# A nanobody against bacterial acylneuraminate cytidylyltransferase

Target sequence: MGKYINNDRILVLIPARGGSKGIPFKNLALVGDKPLIAHTIEAANNCNLSMSVIVSTDSEDIAKIALKFGAEVPFLRPTHLALDHSPTIESVVYTIEKLKNMGRTFDTLILLQPTSPLRSEIDILSALNLFYQSNRQGVVSVSLADVKPILLRTIKSNYLLPLISTSSKSNSSIRRQDMEEVYIVNGAIYINSISEVDSTLSFNDNSIPYIMPRERSIDIDTLEDLEKARALFKVAN

Starting nanobody, numbered sequentially like the target: QVQLVESGGGLVQAGGSLRLSCAASGFTSDLDITYWYRQAPGKEREWVAAILLTLGSKEYADSVKGRFTISRDNAKNTVYLQMNSLKPEDTAVYYCYVNSNKDYWGQGTQVTVSA

All structures and binding effects described here come from computation, and none is a laboratory measurement.

## The target loop around Leu30

In which direction does predicted binding move with the nanobody replacement Asp32Asn?

Upward: it improves. In CDR1, Asp32 only grazes the target's Leu30, whereas Asn32 packs against it and hydrogen-bonds to the backbone of target Leu28. A neutral amide plausibly suits this spot better than a negative charge. This variant becomes the parent sequence.

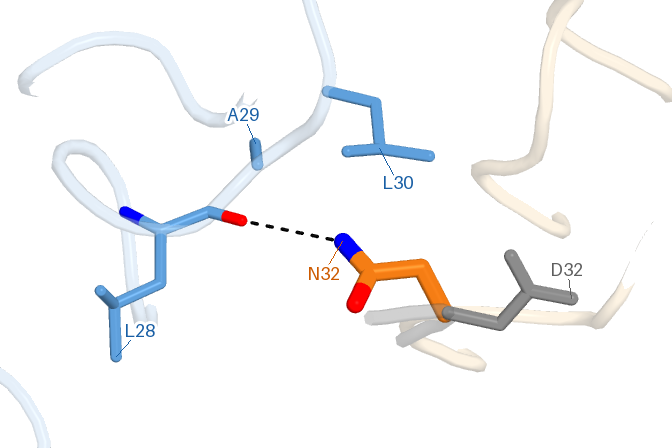
Asp32Asn beside target Leu28, Ala29 and Leu30, with the old side chain gray, the new one orange and the target blue. Each close-up shows one of several predicted models, with close polar atoms joined by dashes; the text follows the consensus of the predictions, so the two can differ.

Would a variant with Asn32Gln and Asn99Leu bind more weakly than the parent sequence, or more strongly?

Much more weakly, the prediction says. The longer Gln32 has no stable hold on the target. In CDR3, Asn99 packs on target Ala29 and Leu30 and hydrogen-bonds to the Leu30 backbone; Leu99 cannot make that bond and lies against Ala29 and Leu226. Either loss could matter, and neither replacement is kept.

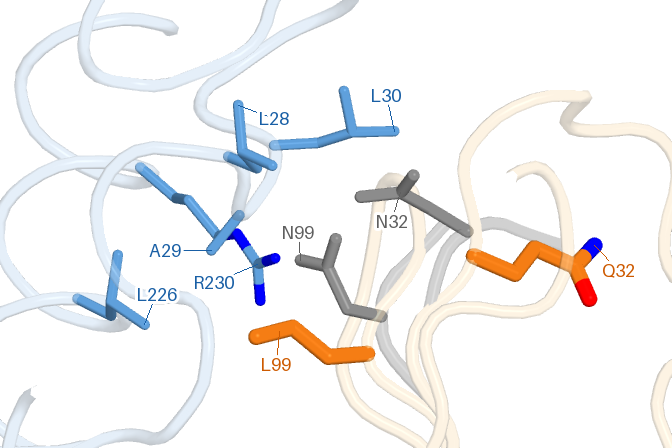
Asn99Leu and Asn32Gln with target Leu28, Ala29, Leu30, Leu226 and Arg230.

## Pro24, Phe25 and Asp61 of the target

Do Tyr35Ile, Leu52Phe and Tyr97Val together improve complementarity with the target?

No, predicted binding worsens sharply. In CDR1, Ile35 retains the tyrosine's contact with target Pro24 but loses Ile23 and a hydrogen bond to the Pro24 backbone. In CDR3, Val97 gives up target Leu223, as does framework Trp105. Phe52 in CDR2 adds target Leu28 and Ile65 to the leucine's contacts, but this apparently cannot offset shrinking both tyrosines. The parent sequence stays.

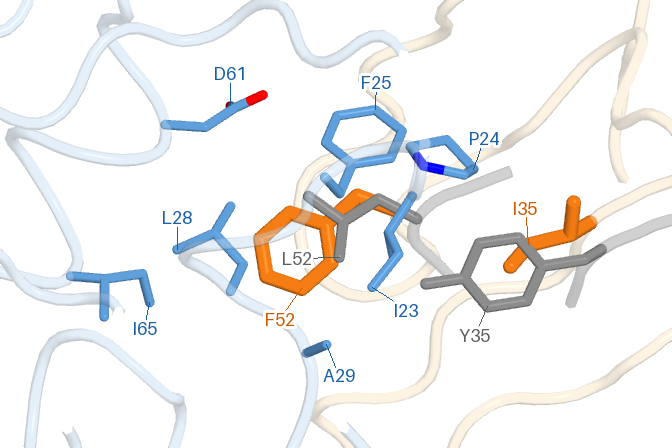
Leu52Phe and Tyr35Ile among target Ile23, Pro24, Phe25, Leu28, Asp61 and Ile65.

What is the expected affinity change with Ser57Asn and Asn101Asp?

A decrease, so both are dropped. Like serine, Asn57 in CDR2 packs on target Phe25 and hydrogen-bonds to Asp61, while CDR3 position 101 remains at the fringe. These contacts explain little, although the nanobody's Leu52 and Leu55 slip off target Asp61 and Lys64, respectively.

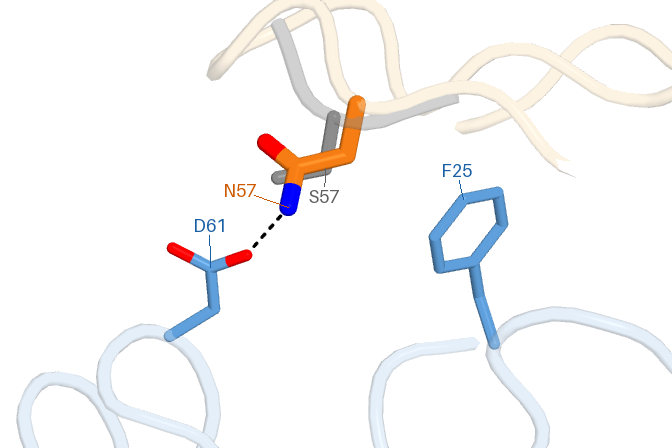
Ser57Asn next to target Phe25 and Asp61.

## CDR3 and the target's Arg230

In short, what should Asn32Gln, Asn101Leu and Lys102Glu do to binding?

They are expected to diminish it. Gln32 again loses the asparagine's contacts with target Leu28 and Leu30. Leu101 engages more than Asn101, packing on target Asp33 and bonding to Arg230 through its backbone, while residue 102 only brushes Arg230 with either charge. No single cause is clear, and the parent sequence stands.

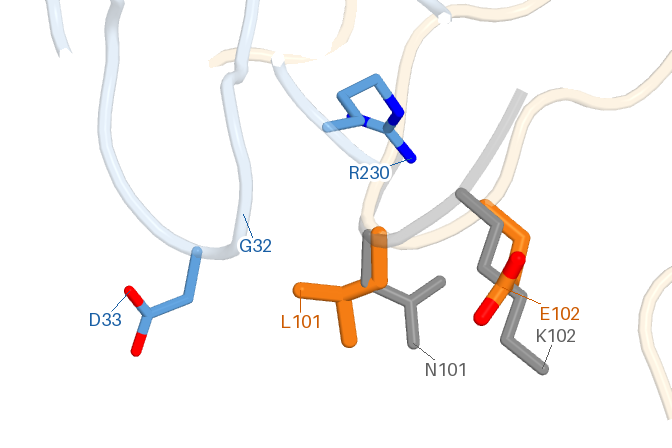
Asn101Leu and Lys102Glu near target Gly32, Asp33 and Arg230.

Which way does computed binding go with Asn99Thr and Asn101Phe?

Steeply downward. Thr99 gives up the asparagine's packing and hydrogen bond on the target's Ala29–Leu30 loop and merely skims Arg230. Phe101 reaches target Lys234, and the nanobody's Tyr97 gains a bond to Arg230, but these seem poor compensation. The variant is set aside.

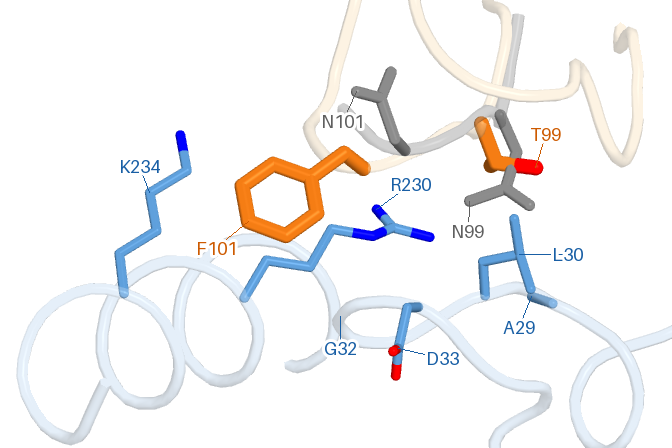
Asn101Phe and Asn99Thr with target Ala29, Leu30, Arg230 and Lys234.

Would Asn99Leu alone bind more weakly or more strongly than the parent sequence?

Far more weakly, by prediction, so it is not adopted. Leu99 again trades target Leu30 for Leu226, and the nanobody's Asn32 also lets go of target Leu28 and Leu30. In this parent sequence, Asn99 seems to help seat both CDR3 and CDR1 on the target loop.

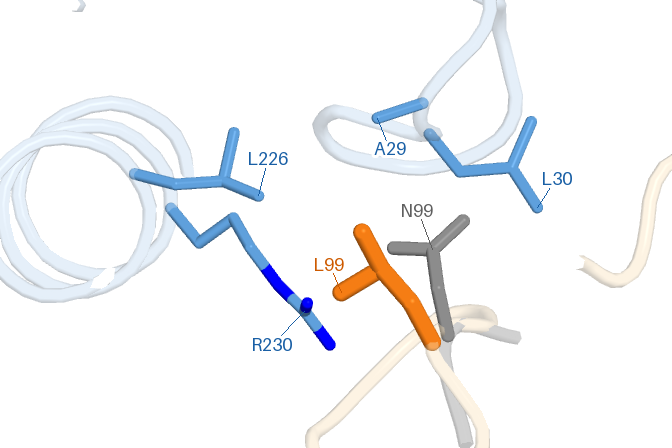
Asn99Leu beside target Ala29, Leu30, Leu226 and Arg230.

## CDR2, CDR3 and the surfaces they face

Does Ala50Met improve the fit to the target?

No, predicted binding is much worse, and the nanobody cannot be placed reliably. Ala50 in CDR2 sits against target Pro24 and Phe25, where methionine probably has no room, though without a dependable structure that remains a guess. Alanine stays.

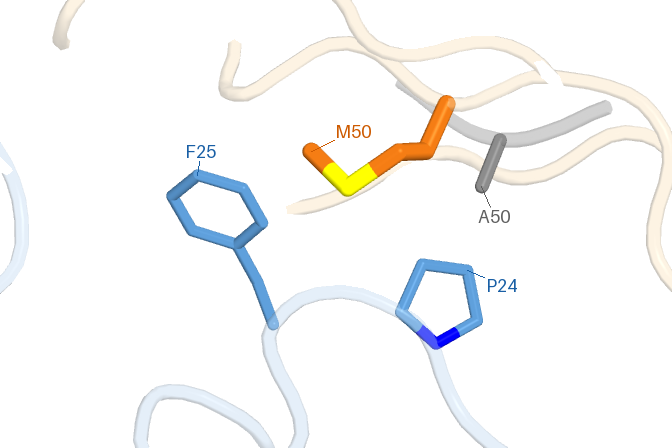
Ala50Met with target Pro24 and Phe25.

What affinity change is expected from Tyr97Asp and Ser100Asn?

A decrease. Asp97 loses the ring's packing on target Leu223, a hydrophobic partner ill suited to a carboxylate. Asn100 reaches Leu223 and bonds to Arg230 through its backbone, where serine had only glancing contacts. However, the nanobody shifts, and its Asn32 and Ile33 lose contacts along target Leu28–Leu30. Neither replacement is retained.

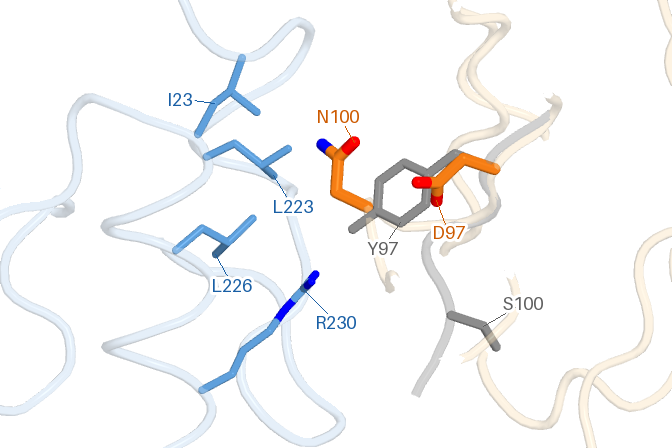
Ser100Asn and Tyr97Asp near target Ile23, Leu223, Leu226 and Arg230, with the old nanobody overlaid on the new pose.

Briefly, what effect should Leu55Phe and Lys102Glu have?

They are expected to enhance binding. In CDR2, Phe55 keeps the leucine's contacts with target Asp61 and Lys64 and extends to Ile65. Glu102 forms a salt bridge with target Lys234, whereas lysine only grazed the like-charged Arg230. Broader packing and matched charge could both contribute, and both replacements enter the parent sequence.

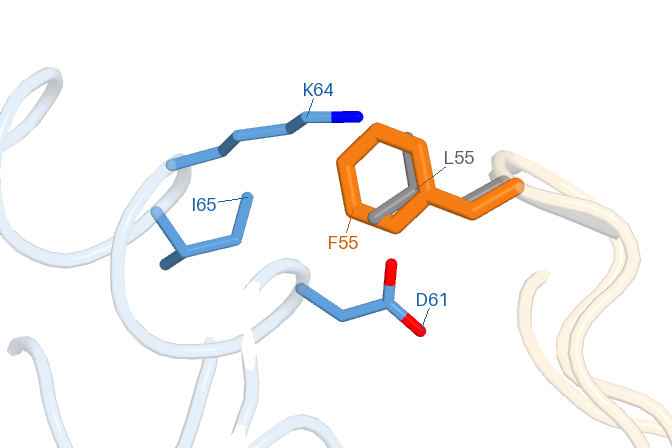
Leu55Phe against target Asp61, Lys64 and Ile65.

In which direction do Asn99Leu, Asn101Ile and Asp103Ser move predicted binding?

Upward: it improves. Leu99 loses the bond to target Leu30 but now packs on Ala29 and Arg230, while the nanobody's Asn32 bonds to the Leu30 backbone. Ile101, unlike the loosely placed asparagine, packs on target Asp33 and makes a backbone bond to Arg230. Ser103 gives up a salt bridge with Arg230 but replaces a likely repulsion from target Glu227 with a hydrogen bond, and the nanobody's Tyr97 bonds to Glu227 too.

Since Asn99Leu alone fared badly, its effect appears to depend on the surrounding residues. All three are carried forward.

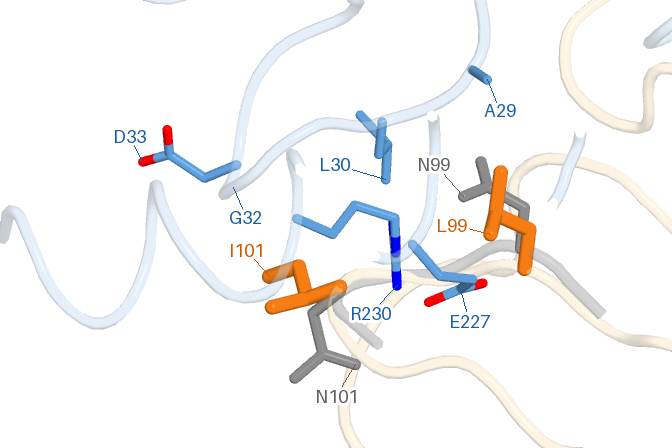
Asn99Leu and Asn101Ile with target Ala29, Leu30, Asp33, Glu227 and Arg230.

Would Lys58Thr weaken or strengthen predicted binding?

Probably neither; the two are roughly equal. Either side chain at this CDR2 position scarcely meets target Phe25, so little seems to be at stake. The parent sequence keeps Lys58.

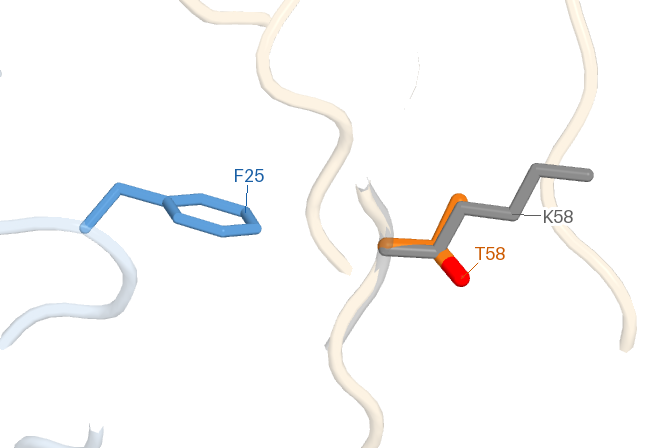
Lys58Thr near target Phe25.

Do Phe55Ile and Leu99Val improve complementarity?

No, modelled binding worsens, and the parent sequence is unchanged. Ile55 keeps only target Asp61, losing Lys64 and Ile65, and Val99 keeps Arg230 but loses Ala29. The backbone bonds from nanobody Ser100 and Ile101 to Arg230 also disappear, though other polar contacts form nearby. The smaller, β-branched side chains probably cover too little surface.

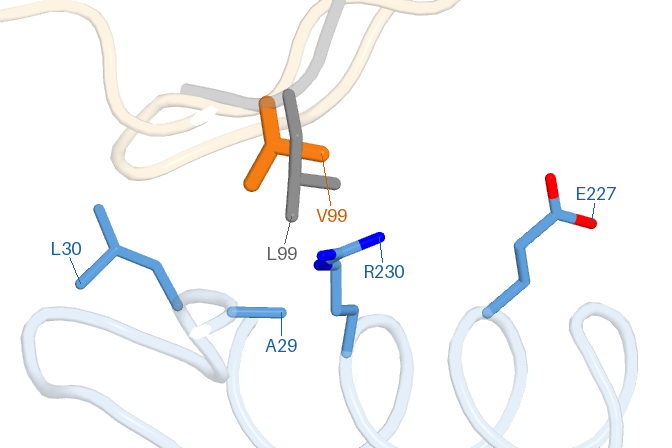
Leu99Val beside target Ala29, Leu30, Glu227 and Arg230.

## CDR1 and the target's Ala29 and Leu223

What is the expected affinity change for Asn32Gln alone?

None to speak of. Gln32 loses the asparagine's bonds to the target's Leu28 and Leu30 backbone, but the nanobody's Leu31 settles against target Leu30, Pro35 and Ile65, perhaps compensating. Those bonds thus look dispensable here, and the earlier gain from Asp32Asn may owe something to removing the charge. Asn32 stays.

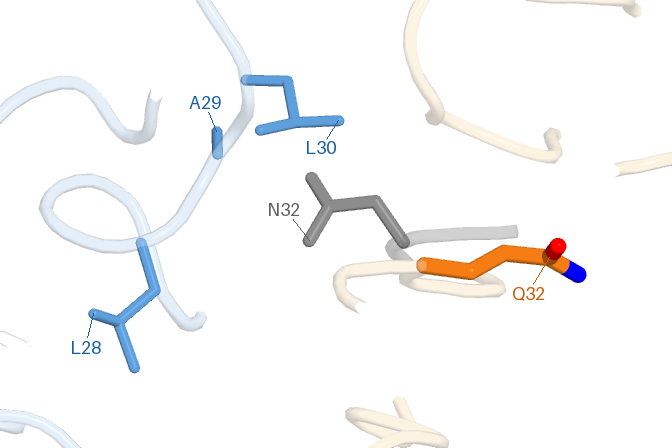
Asn32Gln with target Leu28, Ala29 and Leu30.

How should Ile33Leu and Tyr97Ile affect binding?

They are expected to diminish it. Leu33 packs on target Phe25 and Ala29 as isoleucine does, but Ile97 hardly reaches Leu223 and has no hydroxyl for Glu227. The nanobody's Asn32 also loses its backbone partners. Losing the tyrosine is a plausible cause, though it is not isolated, and both replacements are discarded.

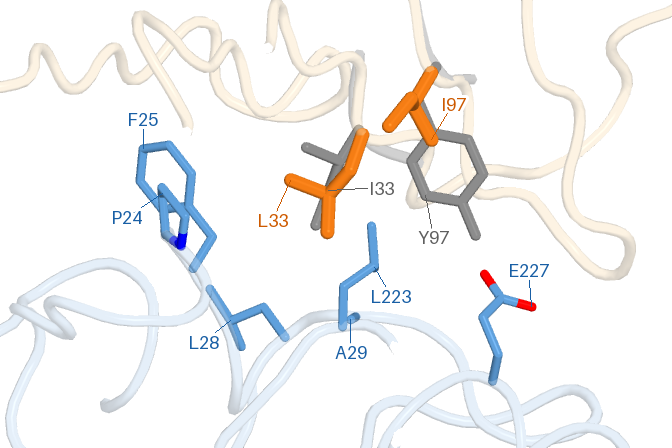
Ile33Leu and Tyr97Ile among target Pro24, Phe25, Leu28, Ala29, Leu223 and Glu227.

## What the target wants from a binder

The best design combines Asp32Asn, Leu55Phe, Asn99Leu, Asn101Ile, Lys102Glu and Asp103Ser. It is predicted to bind far better than the starting nanobody, with a confidently modelled interface.

Final sequence: QVQLVESGGGLVQAGGSLRLSCAASGFTSDLNITYWYRQAPGKEREWVAAILLTFGSKEYADSVKGRFTISRDNAKNTVYLQMNSLKPEDTAVYYCYVLSIESYWGQGTQVTVSA

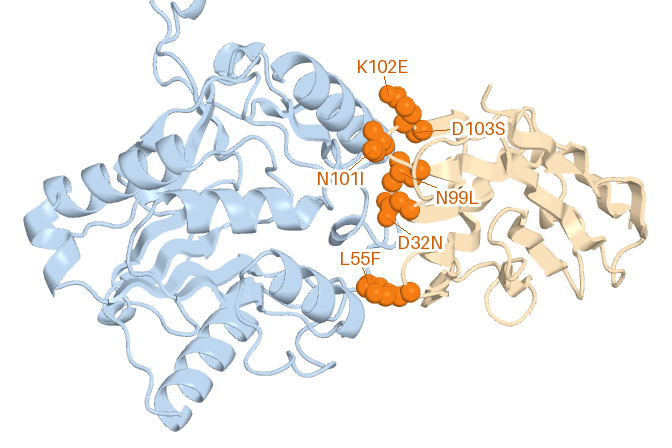
The final complex, with the target pale blue, the nanobody pale orange and the side chains that differ from the start as orange spheres.

The predictions favor close packing around target Pro24 and Phe25, supplied by the nanobody's Ile33, Tyr35, Trp47, Leu52 and a small Ala50. Along the neighboring target helix, they favor the reach of Phe55 to Lys64 and Ile65, with Ser57 bonding to Asp61. Beside target Leu30, a neutral amide at nanobody position 32 is preferred to aspartate.

On the other side, the nanobody's Tyr37, Tyr97 and Trp105 cover target Leu223, and the hydroxyls of Tyr97 and Ser103 meet target Glu227. Target Arg230 takes packing from Leu99 and backbone bonds from Ser100 and Ile101. Glu102 is kept, although its salt bridge to target Lys234 is not evident in the final model.

The predictions argue against bulk at nanobody position 50 and against replacing Asn99 without adjusting its neighbors. Less directly, since these changes come in combinations, they disfavor shrinking Tyr35, Phe55 or Tyr97 and placing an acidic side chain beside target Glu227.